Editing a minibinder against a Micrococcaceae Fic family protein

The target was a Fic family protein from Micrococcaceae, possibly a single domain of it: MGGKDQDQGGHHRRAPPRADPGATAAEVGNIGFWVERDEMDPAWVAMTAHHRLVRVHPFVDGNGRITRLFADLLLFSLTLRYTFDWQPALESHRYFEGLREADLSLDVGMLLGTVGLIDLED

The starting binder was an 86-residue miniprotein: MILLKLLLILILVAFTGPLTPEAAEELDELVEEIRKWIRKKKKSKKSKKVLLEKLKKFVDSMEDSTENDDVRKPIKAFRDAIDEEE

Co-folded model of the target and the binder:
Amino acid sequence: MGGKDQDQGGHHRRAPPRADPGATAAEVGNIGFWVERDEMDPAWVAMTAHHRLVRVHPFVDGNGRITRLFADLLLFSLTLRYTFDWQPALESHRYFEGLREADLSLDVGMLLGTVGLIDLED
Amino acid sequence: MILLKLLLILILVAFTGPLTPEAAEELDELVEEIRKWIRKKKKSKKSKKVLLEKLKKFVDSMEDSTENDDVRKPIKAFRDAIDEEE
């Protein structure tokens, strides 16, 4: 029963892939490059960026706020119209379930289902 | 977009170690200012420039205090890209 492993430290997030400082820096660099070359659905792209940034550094204070801000800014930059509405996600356990699903499958579909969109032109 | 690259630099710097309470509070305020700017229906060129300058100054101060060599290369790449966009 030594067995509650480090993913039981779930307060700091889900159990993301192990990162060392070099892998972390490479992942953030890849995100910067990747978001400039995308032809996919903007909401999907922005949420994928959010998930990858959260996955890389689950233990840093403010991590969720900065990574949500990045996603909002990216979505706005791609659409000139929308940001995410995080309120439903932050009020429910489904956000964390969406993060765990994305960790396992690398598909942000469930995570996207936890948020709404804010239409800045309405 | 320059703001996006500056946020990535900030994320790299913030990920290298815990922030002082003073830096964490300043970061929270800056994040809130940027979020409010994003949600404004009318965004002036001047208000964006003010945010960019505040973010650049904060990133500079945090970058000067980091000693993690693994983050220096991607930070330089983002800075070079920012300089080309300006």

All structures and binding outcomes here were predicted in silico, and none was measured.

The first candidate, K42G, was a better predicted binder than the starting design. The loop lysine had made no steady contact, and the glycine only grazed target F76. The pose shifted, bringing binder I34 onto target L73 and binder K41 onto target L120, while binder M1, L3 and L4 gave up contacts with target L73 or F70. The gain may have come from a freer loop letting the binder settle differently. This candidate became the parent.

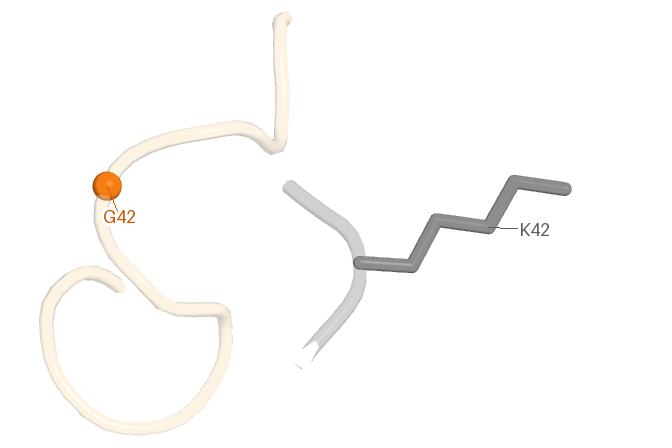
K42G, with the old binder laid onto the new pose and no target residue near enough to draw; close-ups show old side chains in gray, new ones in orange and target residues in blue. The close-ups each come from a single predicted structure, whose polar contacts are dashed; only those that persist from model to model count as bonds in the text.

With L27R, computed binding went down. The leucine, in the binder's second helix, had packed against target I66. The arginine lost that contact and sat close to target R65, so a hydrophobic contact had probably been traded for repulsion between positive charges.

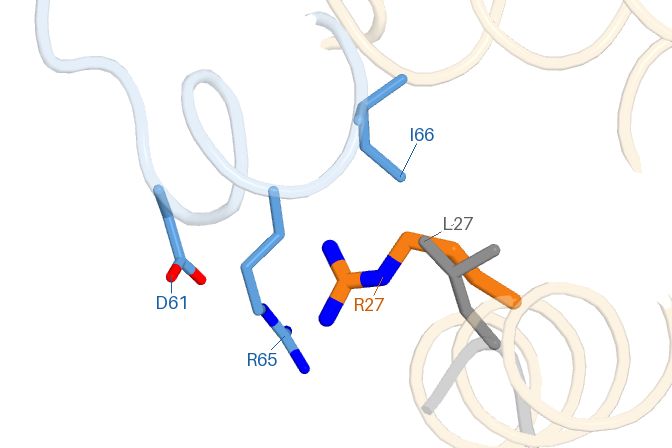
L27R with target D61, R65 and I66.

F15Y underperformed the parent in silico. The phenylalanine, near the end of the first helix, had lain against target P21, T24 and A25, of which tyrosine kept only P21. The added hydroxyl may have been hard to accommodate where the plain ring had fitted.

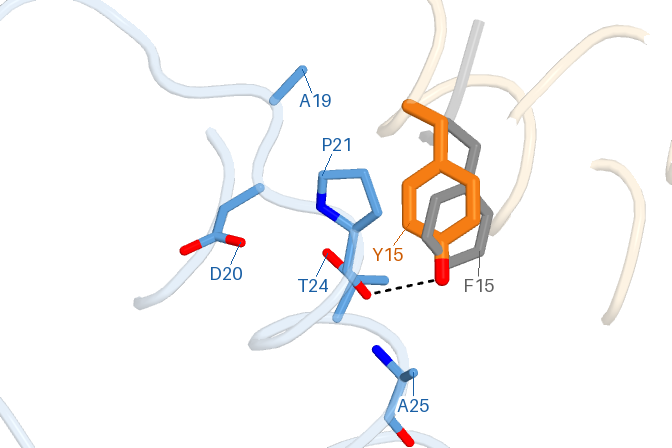
F15Y with target A19, D20, P21, T24 and A25.

L27V was predicted to be harmful. Valine made no steady contact where leucine had reached target I66, and the binder adopted a different pose. Taken with the arginine result, this suggested that the position needed leucine's reach as well as its nonpolar character.

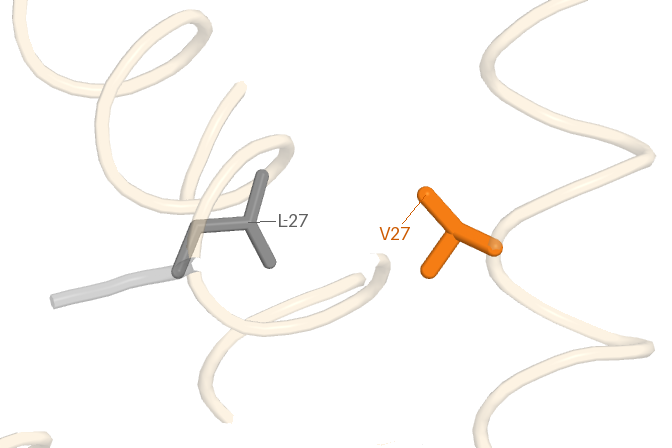
L27V, with the old binder laid onto the new pose and no target residue near enough to draw.

D28Y+K41E made a poorer predicted binder. In the parent, D28 on the second helix formed a salt bridge with target R65, while K41 in the following loop packed on target L120 and paired with target E121. The tyrosine found no steady partner, the glutamate merely brushed target F76, and the pose changed. Each edit removed a favorable charge pair, so either could have been responsible.

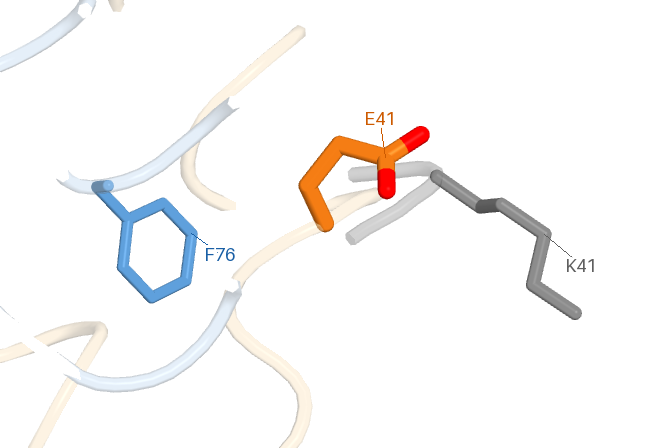
K41E with target F76, the old binder laid onto the new pose.

P18E+V31M was far more likely to bind, by the model. In the loop after the first helix, the proline had scarcely touched target V60, whereas the glutamate packed against target R18 and formed a salt bridge with it. On the second helix, the valine had contacted only target L69, and the longer methionine spread across target R65, I66 and L69. The pose shifted, and binder M1, L3 and L4 engaged target S77, L73 and F70, respectively. Both the charge pair and the broader packing plausibly helped, though their shares could not be separated. This candidate, still carrying K42G, became the parent.

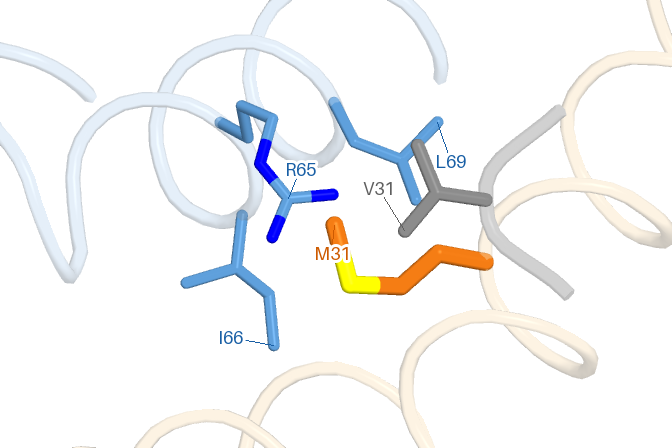
V31M with target R65, I66 and L69.

Computed binding fell with R35Y+F78M. The tyrosine on the second helix kept the arginine's packing on target L69, but replaced its salt bridge to target D72 with packing and a hydrogen bond. On the fourth helix, F78 had covered target A25, V28 and G29, and methionine held none of them steadily. Binder K5 also lost its salt bridge to target E36, and binder L8 and F15 left target L53. The missing charge, the missing ring or both could have explained the decline.

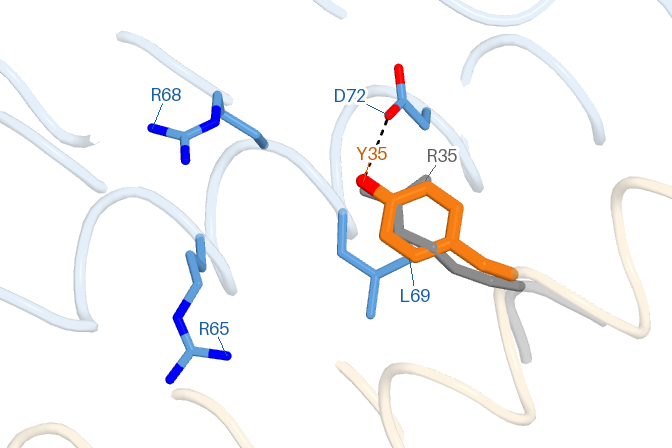
R35Y with target R65, R68, L69 and D72.

L27M+D28Q underperformed by a wide margin in silico. L27 had only grazed target I66 in this parent, and the methionine packed on target F59 instead. The glutamine lay against target R65 and I66 but, being neutral, could not preserve the aspartate's salt bridge to R65. The pose shifted, with binder L4 moving off target F70 and onto F76 and S77. The new packing apparently did not repay these losses, although neither edit could be blamed alone.

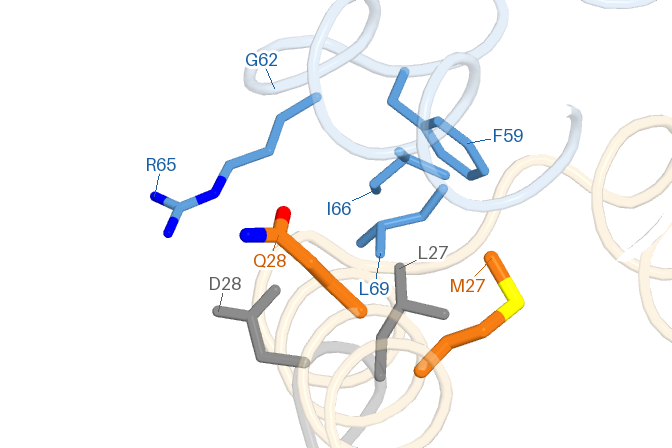
L27M+D28Q with target F59, G62, R65, I66 and L69.

G42L gave a much poorer predicted binder. The leucine packed on target F76, which the glycine had hardly reached, but the binder took up a different pose. Since glycine had now done better than both lysine and leucine, this loop position probably benefited more from backbone freedom or small size than from a contact of its own.

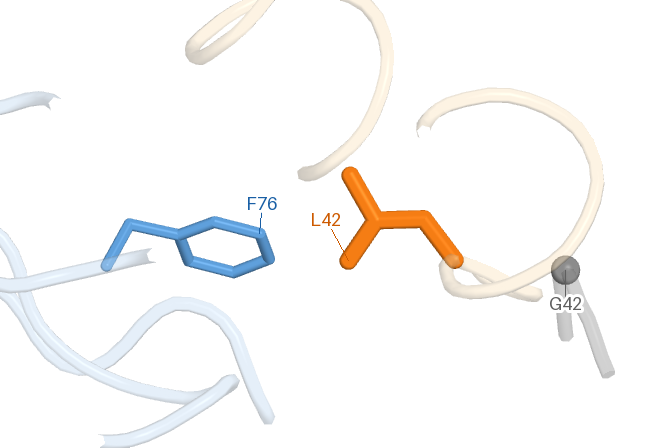
G42L with target F76, the old binder laid onto the new pose.

M1Q+I11L was predicted to be very harmful. The N-terminal methionine had rested on target L73 and S77, and the polar glutamine made no steady contact. In the first helix, I11 had fitted among target L53, I66 and F70, while leucine, the same size but branched differently, retained only I66. Binder L8 also lost target I31 and L53. The first helix seemed less well seated, though the two edits' effects could not be told apart.

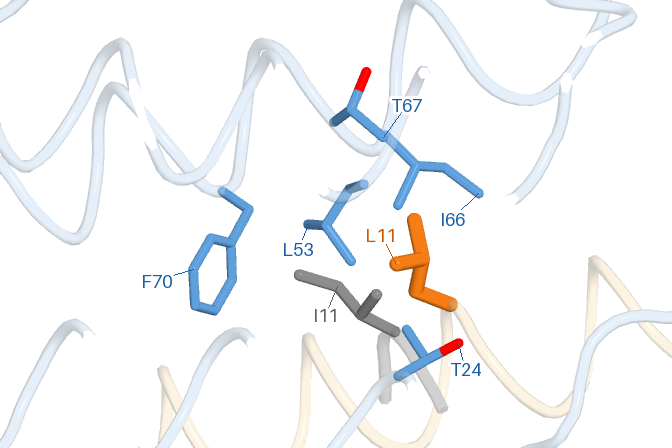
I11L with target T24, L53, I66, T67 and F70.

L7G sent computed binding sharply down. This first-helix leucine had packed against target I66, L69, F70 and L73, and glycine was left only faintly touching the last two. Binder L4 and F15 picked up target V35 and A19, but binder L8, T16 and V71 each lost a contact. Removing the side chain probably left a hollow in the hydrophobic center of the interface, and glycine may also have weakened the helix.

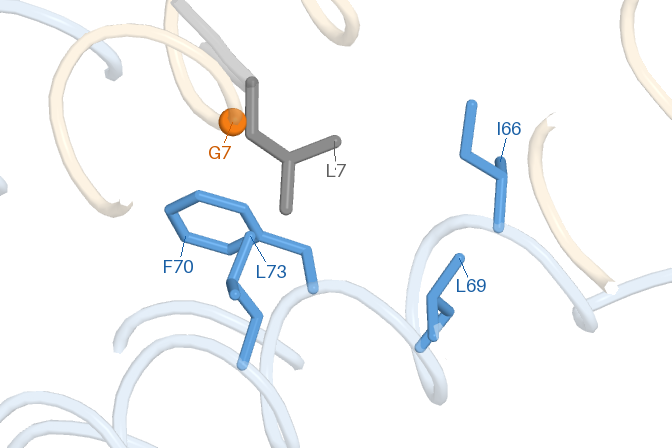
L7G with target I66, L69, F70 and L73.

With E18M, the design was much less likely to bind, by the model. The glutamate's packing and salt bridge with target R18 disappeared, and methionine found no steady replacement. As the pose shifted, binder L7 came off target I66 and L69. Because this edit left M31 in place, it supported a role for the glutamate itself, presumably through its charge, though it did not reveal how much V31M had contributed.

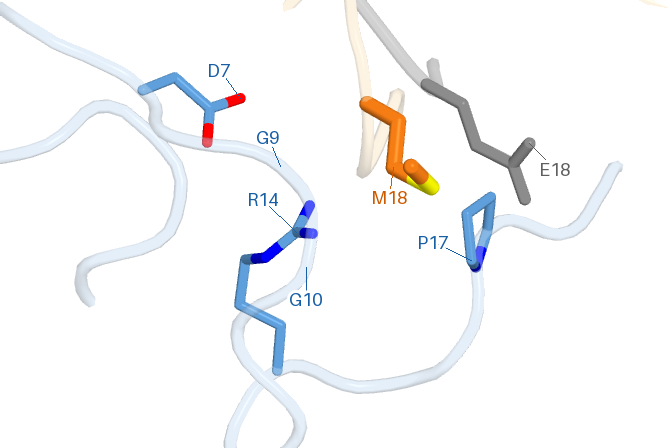
E18M with target D7, G9, G10, R14 and P17, the old binder laid onto the new pose.

L3N was a far poorer predicted binder than the parent. The leucine, at the start of the first helix, had packed on target L73, whereas asparagine had no steady partner. In the shifted pose, binder L4 lost target F70 and L73 and binder K5 lost target E36, although binder L12 gained target A25 and V28. A short polar side chain was probably unable to hold this end of the helix on a nonpolar surface.

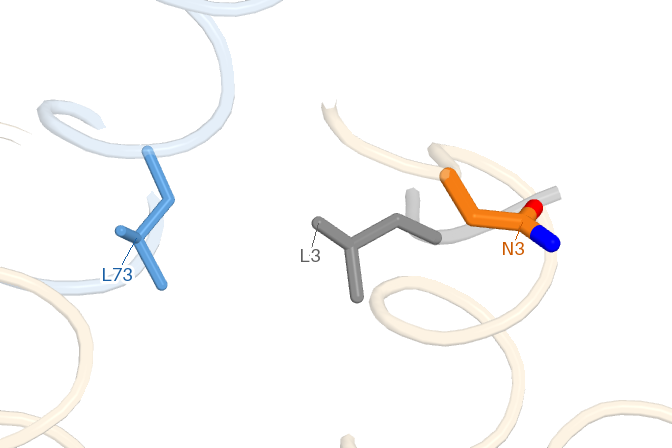
L3N with target L73.

G17F lowered computed binding. Glycine and phenylalanine alike only skimmed target R18, so the local contacts did not explain the result. Elsewhere, binder T16 lost target A19, binder L8 lost target L53, and the salt bridge from binder K5 to target E36 broke. The loop may have needed a backbone shape that glycine adopts more easily.

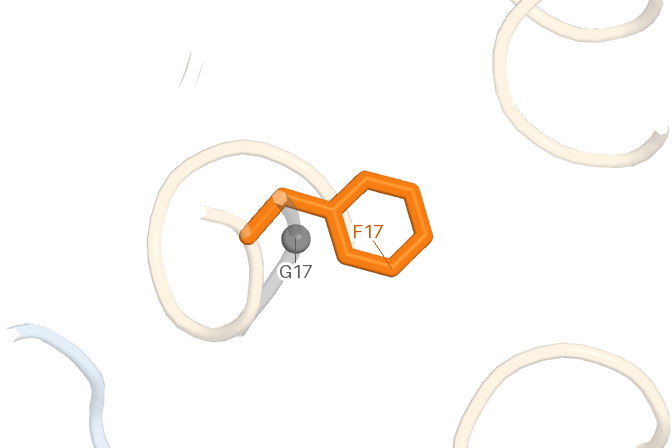
G17F, with no target residue near enough to draw.

L8V strongly underperformed in silico. From the first helix, leucine had reached target V28, I31, L53 and F70, and the shorter valine kept only V28 and F70. Binder I11 also lost target L53, and binder L3 lost target L73. Valine was probably too short to fill this site, and it is also less favorable in a helix.

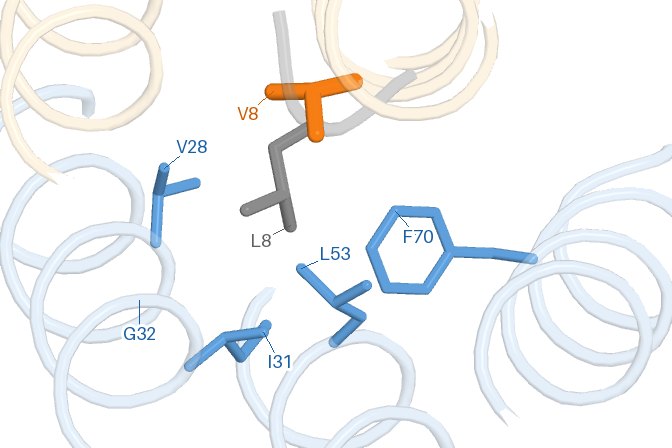
L8V with target V28, I31, G32, L53 and F70.

F15L+D28G was predicted to do great harm. In this parent, F15 packed against target T24, L53, V56, H57, N63 and T67, and its backbone hydrogen-bonded to that of target A19. Leucine kept the packing on T24 and L53, added target F59 and made a backbone hydrogen bond to target H57, but covered less overall. Glycine at binder position 28 abolished the salt bridge to target R65, and the pose shifted. Either the smaller side chain at 15 or the lost charge at 28 could have been the main cause.

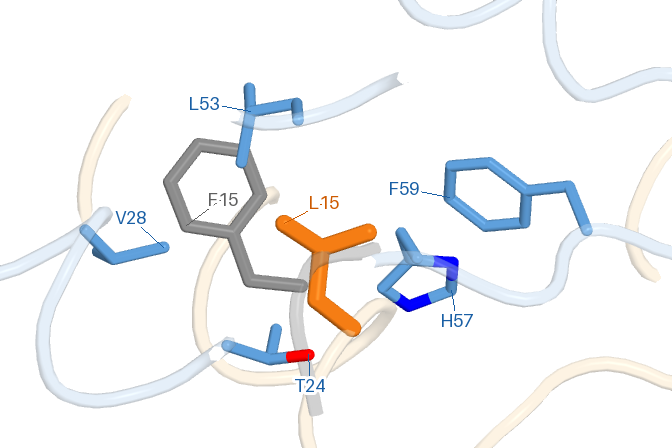
F15L with target T24, V28, L53, H57 and F59, the old binder laid onto the new pose.

The best design overall carried P18E+V31M+K42G. It was a far better predicted binder than the start, and its interface was modelled with confidence: MILLKLLLILILVAFTGELTPEAAEELDELMEEIRKWIRKKGKSKKSKKVLLEKLKKFVDSMEDSTENDDVRKPIKAFRDAIDEEE

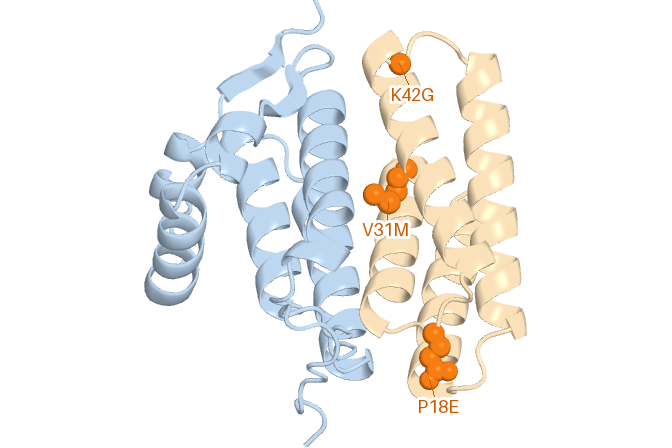
The final complex, with the target in pale blue, the binder in pale orange and the side chains that differ from the start as orange spheres.

For this target, the predictions favored a well-filled hydrophobic interface, with the binder's first helix lying across target V28, L53, I66, L69, F70 and L73. Leucine was preferred at binder positions 3, 7 and 8, and phenylalanine at 15. On the second helix, leucine did best at 27, and M31 belonged to a successful pair of edits. Binder M1, I11 and F78 also supplied nonpolar packing, but were changed only alongside other residues, so the case for each was less direct.

Around that core, the predictions favored complementary charges, most clearly binder E18 against target R18. Binder D28 opposite target R65 and binder R35 opposite target D72 also looked worth keeping, though they too were changed only in pairs. The loops did best with glycine at binder positions 17 and 42. The changes to avoid, by the model, were shrinking the packed hydrophobic side chains or making them polar, placing positive charge beside target R65, and adding bulk at those loop glycines, even when it brought a new contact.